Interface mutations in a minibinder against a Knr4/Smi1-like domain-containing protein

Target, a Knr4/Smi1-like domain-containing protein from Pseudomonadota (possibly one domain of it): MESAKILQNILPCFRIDSHKGAASQEDIRLLENFSGIQVPEDYLDLVQVMTEVEILVNSKNYVRIWGPLRCIEMNEAYQIQKYISNSLAIGDDEGGKALIPITGKQGYGLYITGFGDLDADSAEFIAPTLHSFFVDGVGVNTV

Starting binder, 69 residues: MEEDRRRLRHLLFRMGKALEMIEAALRNPKLSEEEKLARIKAAMRYYAELAEEAAEVIPRIRRKARREQ

Modelled complex:
Amino acid sequence: MESAKILQNILPCFRIDSHKGAASQEDIRLLENFSGIQVPEDYLDLVQVMTEVEILVNSKNYVRIWGPLRCIEMNEAYQIQKYISNSLAIGDDEGGKALIPITGKQGYGLYITGFGDLDADSAEFIAPTLHSFFVDGVGVNTV
Amino acid sequence: MEEDRRRLRHLLFRMGKALEMIEAALRNPKLSEEEKLARIKAAMRYYAELAEEAAEVIPRIRRKARREQ
Repeated sequence: MESAKILQNILPCFRIDSHKGAASQEDIRLLENFSGIQVPEDYLDLVQVMTEVEILVNSKNYVRIWGPLRCIEMNEAYQIQKYISNSLAIGDDEGGKALIPITGKQGYGLYITGFGDLDADSAEFIAPTLHSFFVDGVGVNTV
Repeated sequence: MEEDRRRLRHLLFRMGKALEMIEAALRNPKLSEEEKLARIKAAMRYYAELAEEAAEVIPRIRRKARREQ
């Protein structure tokens, strides 16, 4: 029930075109152990319903929210935490940029930053949370 | 039918992005060999998943096109 709050209230400008099934509790535990940080609860709520979620934003651009195992794989492959301390990338924009909850120039929030230039100071702020992005539409024009 | 064709175009687009990720890893002089291989492996796995889905979508498009003739 709590795990579907974003999906129950998602704005119509977001169209889910594809997704995989829910993450297992084991996969979530693996991600929590991997990350060494407080994984955002709204992300965990979403992936308990669906993973690898491909979302068309404003009929223009896609974002993808990774399931826990893909998070681990991508964060390890790109060594995200080496370049940005205390971070965890949770998705991408299909254009070479990571979606990442971090503390950047506008404070803690969801940011977008290029995989080729992982830098908290140059990251672009999207929204305070994943929930505010999908439910309140904050930052939809940034992506 | 239109949904399947749209999905195929999107899958092909993302497969191209996976190949670009491989090229970017190979070109990045700051990466160790282990770092390059890790990024390439992740991109190849992603590519393979997309290709597998495309292989399922194409026959559906072909069957529906024959039925609509």

The site comprised target strand residues (including E54, Y62 and R64), helical residues (R70, E73, M74, A77, Y78, K82 and Y83) and loop residues (Q79, E94 to G96, F115 and G116). The binder faced it with two helices. All structures and binding effects reported here were inferred by computation, and none was observed experimentally. Every mutation was made in the binder.

(1) R39W, in helix 2, raised predicted affinity over the starting design. The arginine had rested against target A77 and Y78 and hydrogen-bonded to the A77 backbone. Tryptophan instead lay against target Y78, F115 and G116, a largely aromatic patch that probably suited its broad ring. The mutation was carried forward.

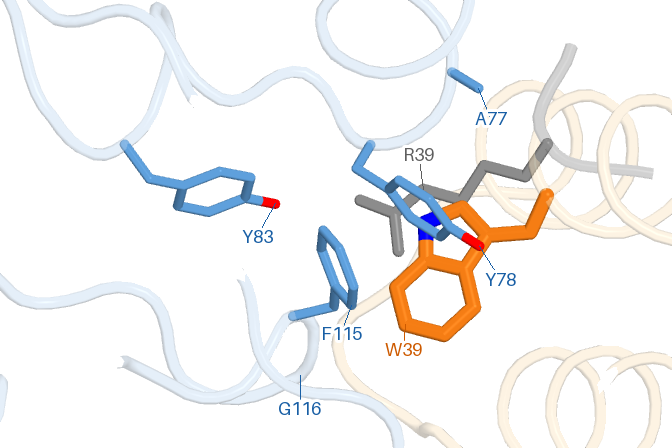
R39W with target A77, Y78, Y83, F115 and G116, showing the old side chain in gray, the new one in orange and target residues in blue. Here and below, any dashes link polar atoms that lie close in one sampled model; the description keeps to bonds found in a majority of the models.

(2) R6I, E35D and A38S together gave a predicted loss against the best design so far. Binder R6 had sat near the like-charged target R15, while binder E35 had engaged target Q79, K82 and Y83, and binder A38 had met target A77. The mutant could not be placed reliably, and no single mutation could be blamed.

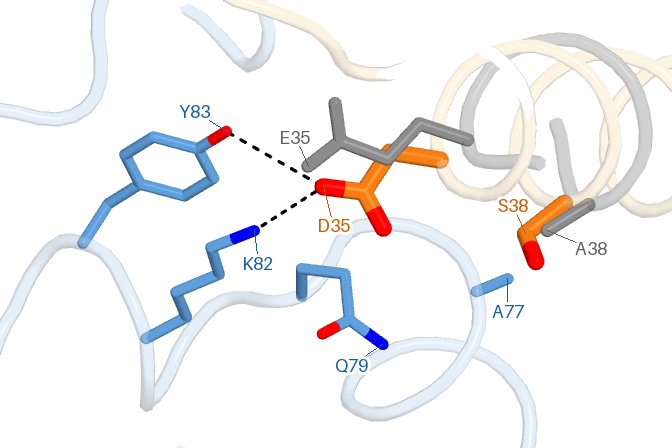
E35D and A38S with target A77, Q79, K82 and Y83.

(3) With R14W, in helix 1, predicted affinity was much lower. The arginine had formed salt bridges with target E54 and E94, despite the nearby positive charge of target R64. No dependable binding geometry emerged for the mutant, plausibly because a bulky neutral ring could not replace those charge pairs.

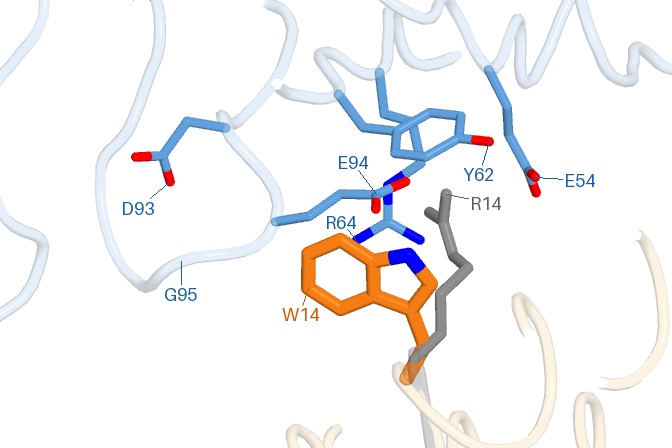
R14W laid onto the earlier design's pose, with target E54, Y62, R64 and E94.

(4) E35D alone, in helix 2, lowered predicted affinity. Aspartate kept the salt bridge to target K82 and the hydrogen bond to target Y83, but lost both packing and hydrogen bonding with target Q79. Since the charge was unchanged, the longer reach of glutamate appeared to matter.

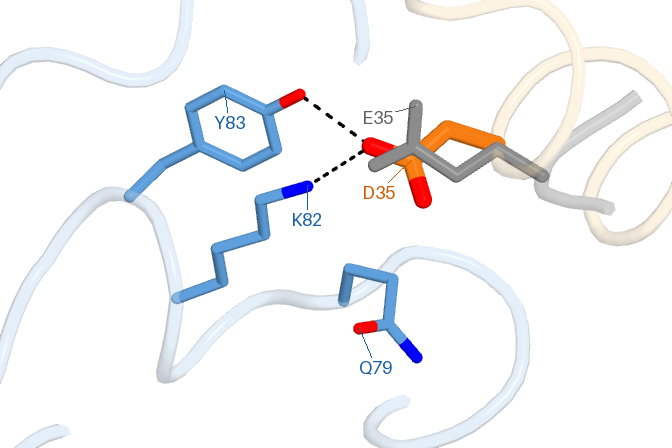
E35D with target Q79, K82 and Y83.

(5) E49Q, in helix 2, brought a large predicted loss. The glutamate had formed a salt bridge with target R70, and the mutant's position on the target was uncertain. Glutamine is similar in size but neutral, which pointed to the charge as the important property.

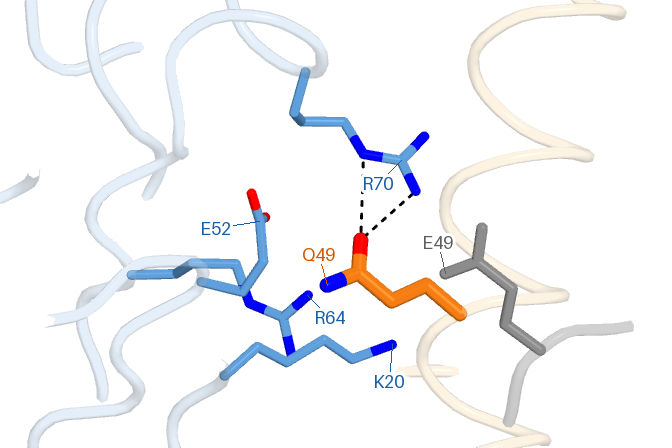
E49Q with target K20, E52, R64 and R70.

(6) R45N, in helix 2, left predicted affinity essentially unchanged. A salt bridge to target E73 gave way to a marginal contact, suggesting that this charge pair contributed little on balance. Binder R45 was retained.

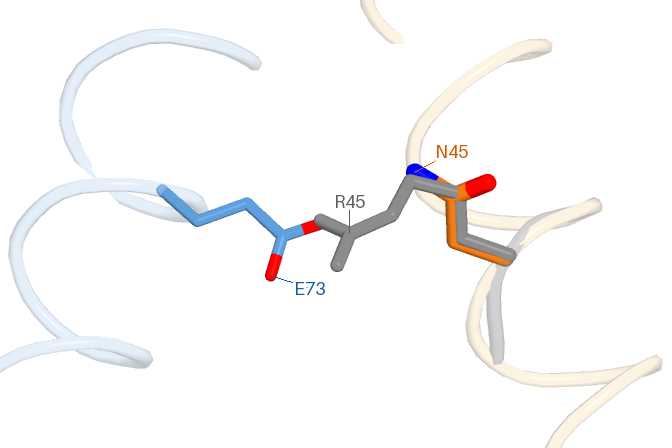
R45N with target E73.

(7) The mutant combining R14N, M21F and W39Y had much lower predicted affinity. It removed the arginine that bridged target E54 and E94 and altered both binder residues lying against target Y78 and F115. No reliable complex was modelled, and the individual effects could not be separated.

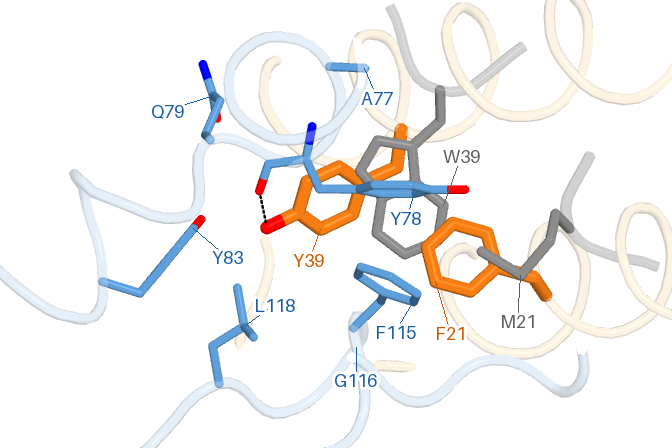
W39Y and M21F with nearby target residues, including Y78, F115 and G116.

(8) M21H, in helix 1, produced a predicted loss. Methionine had nestled against target Y78 and F115, whereas histidine kept the F115 contact and hydrogen-bonded to Y78. A flexible nonpolar chain may have fitted these aromatic rings better than a polar ring did, even with the added bond.

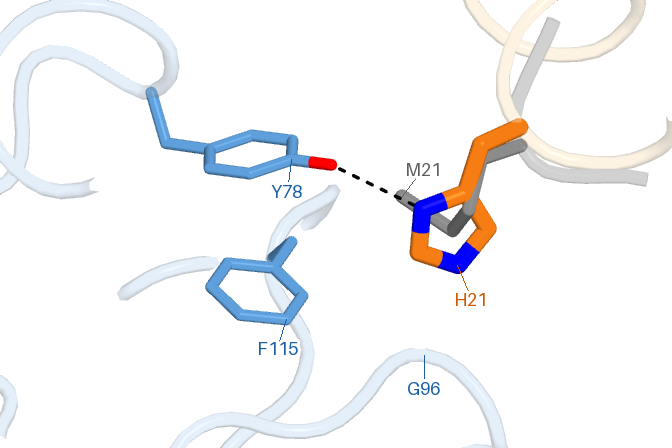
M21H with target Y78, G96 and F115.

(9) Predicted affinity fell sharply with R6E, R14E and E35M. The first mutation removed a like charge near target R15, but the second put an acid where target E54 and E94 had met a base, and the third removed the charged partner of target K82. The mutant's placement was too uncertain to assign new contacts.

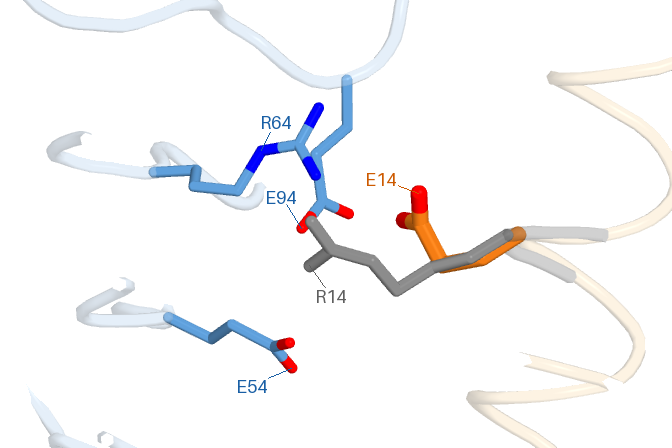
R14E from the triple mutant, laid onto the earlier design's pose with target E54, R64 and E94.

(10) R14E by itself caused a large predicted loss, again without a well-defined complex. Repulsion from target E54 and E94 probably outweighed any attraction to target R64. This reversal alone could have accounted for the preceding result, leaving the effects of R6E and E35M unknown.

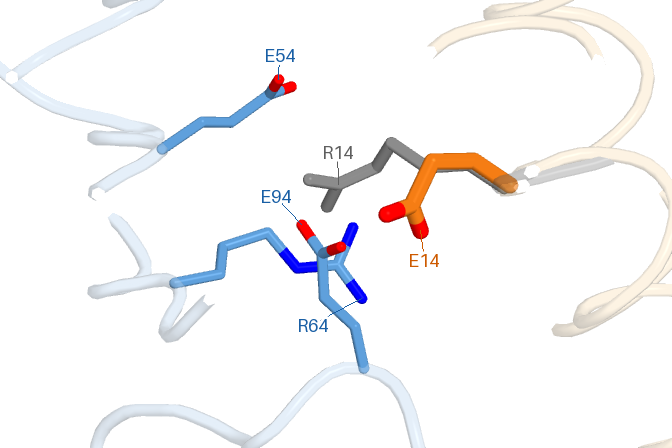
R14E alone, laid onto the earlier design's pose with target E54, R64 and E94.

(11) A38G, in helix 2, yielded a predicted gain. Alanine had rested on target A77, which glycine only grazed. Binder R45 now packed against target E73, though it also came near the like-charged target R70. Removing the methyl group may have let the helix settle differently, but the contacts did not clearly explain the result. A38G joined R39W in the best design so far.

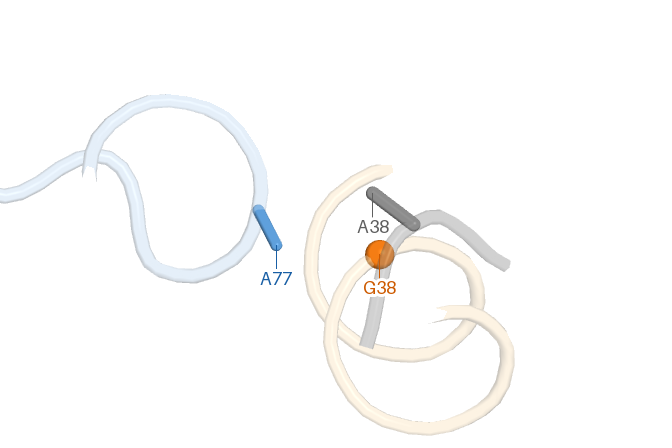
A38G with target A77.

(12) Predicted affinity was higher with Y46E, in helix 2. Tyrosine had leaned against target R64, whereas glutamate formed salt bridges with both target R64 and R70. An acid apparently suited this basic patch better than an aromatic ring, although binder R14 lost its packing against target E54. The mutation was kept.

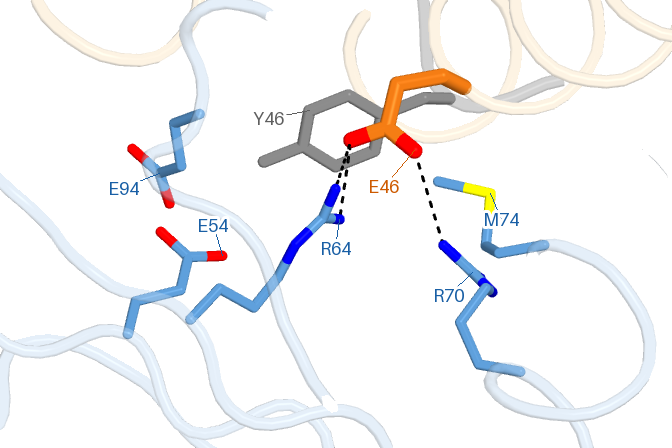
Y46E with target E54, R64, R70, M74 and E94.

(13) H10L, in helix 1, made predicted affinity much lower. Leucine preserved the contact with target Y62 but could not supply histidine's hydrogen bond to target E94, the likely reason for the loss.

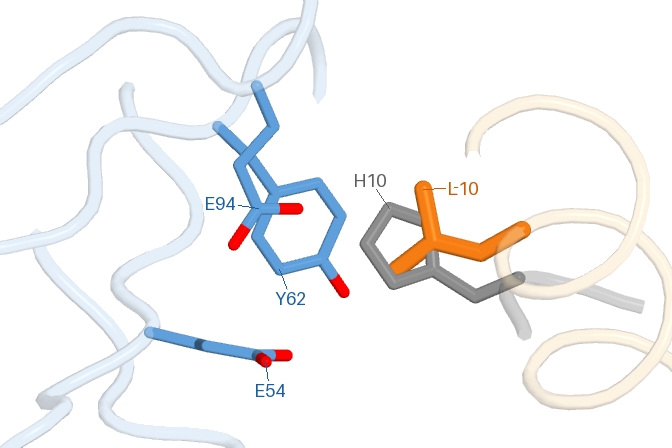
H10L with target E54, Y62 and E94.

(14) H10M also led to a large predicted loss. Methionine met target Y62 without bonding to target E94, and a new contact between binder K17 and target G95 did not compensate. Together with the leucine mutant, this suggested that nonpolar packing was not enough at binder position 10.

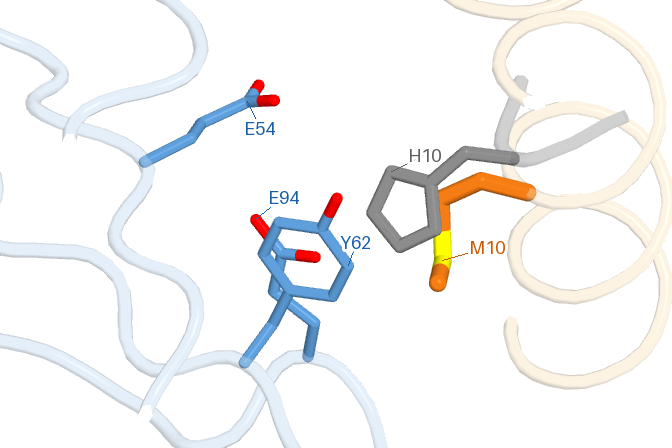
H10M with target E54, Y62 and E94.

(15) F13R, A42V and A43N together gave a predicted gain. Binder position 13, in helix 1, only brushed target E94 before and after. In helix 2, valine fitted against target M74, A77 and Y78, which alanine had scarcely reached, and asparagine added a hydrogen bond to target Y78. Binder E35 also gained packing against target Y83. Fuller contact around target Y78 was a plausible cause, but no mutation was tested alone. All three were carried forward.

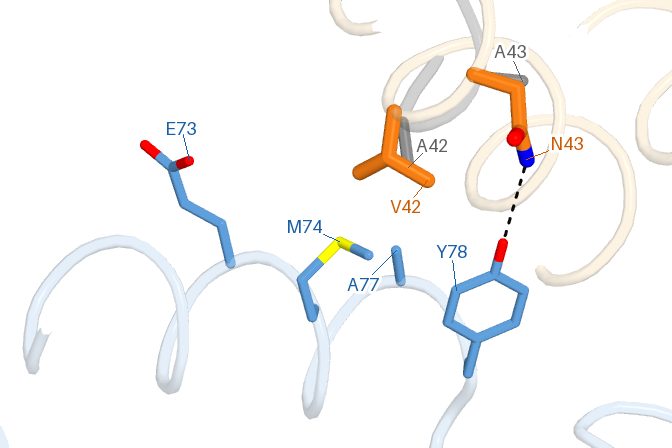
A42V and A43N with target E73, M74, A77 and Y78.

(16) With M21Y, G38W and E46S, predicted affinity was much lower. Tyrosine hydrogen-bonded to the backbone of target E94, G95 and G96 but gave up methionine's contacts with target Y78 and F115. Tryptophan pressed against target A77, serine lost the salt bridges to target R64 and R70, and binder E35 no longer packed against target Q79 and Y83. The lost interactions apparently outweighed the new ones, though each mutation's share was unresolved.

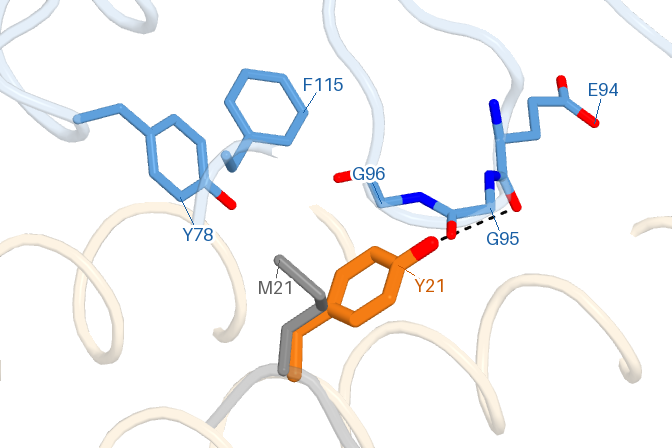
M21Y with target Y78, E94, G95, G96 and F115.

The best design overall was mutant 15, which carried F13R, A38G, R39W, A42V, A43N and Y46E. Its interface was modelled with confidence, and its predicted affinity was much higher than that of the starting design.

Final binder: MEEDRRRLRHLLRRMGKALEMIEAALRNPKLSEEEKLGWIKVNMREYAELAEEAAEVIPRIRRKARREQ

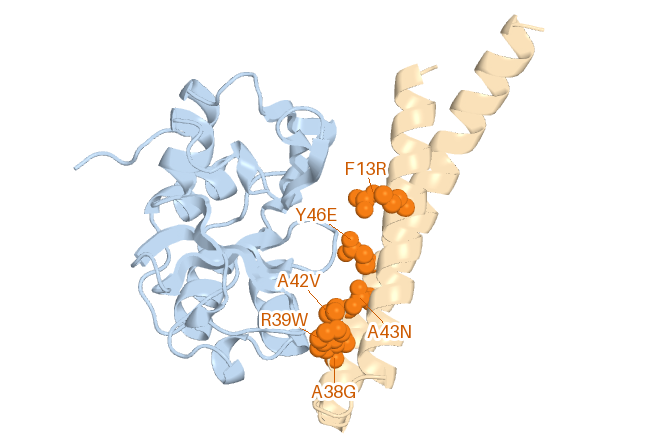
The whole final complex, with the target in pale blue, the binder in pale orange and side chains that differ from the start as orange spheres.

For this target, the predictions favored matched charges around a nonpolar patch. On binder helix 1, they favored arginine at position 14 to pair with target E54 and E94, and histidine at position 10 to meet target Y62 while hydrogen-bonding to E94. On helix 2, they favored glutamates at positions 46 and 49 facing the basic patch of target R64 and R70, and a glutamate at position 35 long enough to reach target Q79 as well as K82 and Y83.

Target Y78 and F115 were best matched by binder W39 and M21. Glycine was preferred to alanine at binder position 38, while binder V42 and N43 were supported only as a group with R13. Binder position 45 tolerated asparagine when tested. The predictions argued against an acid or a bulky aromatic at binder position 14, nonpolar replacements at 10, histidine at 21, a shorter acid at 35 and a neutral amide at 49.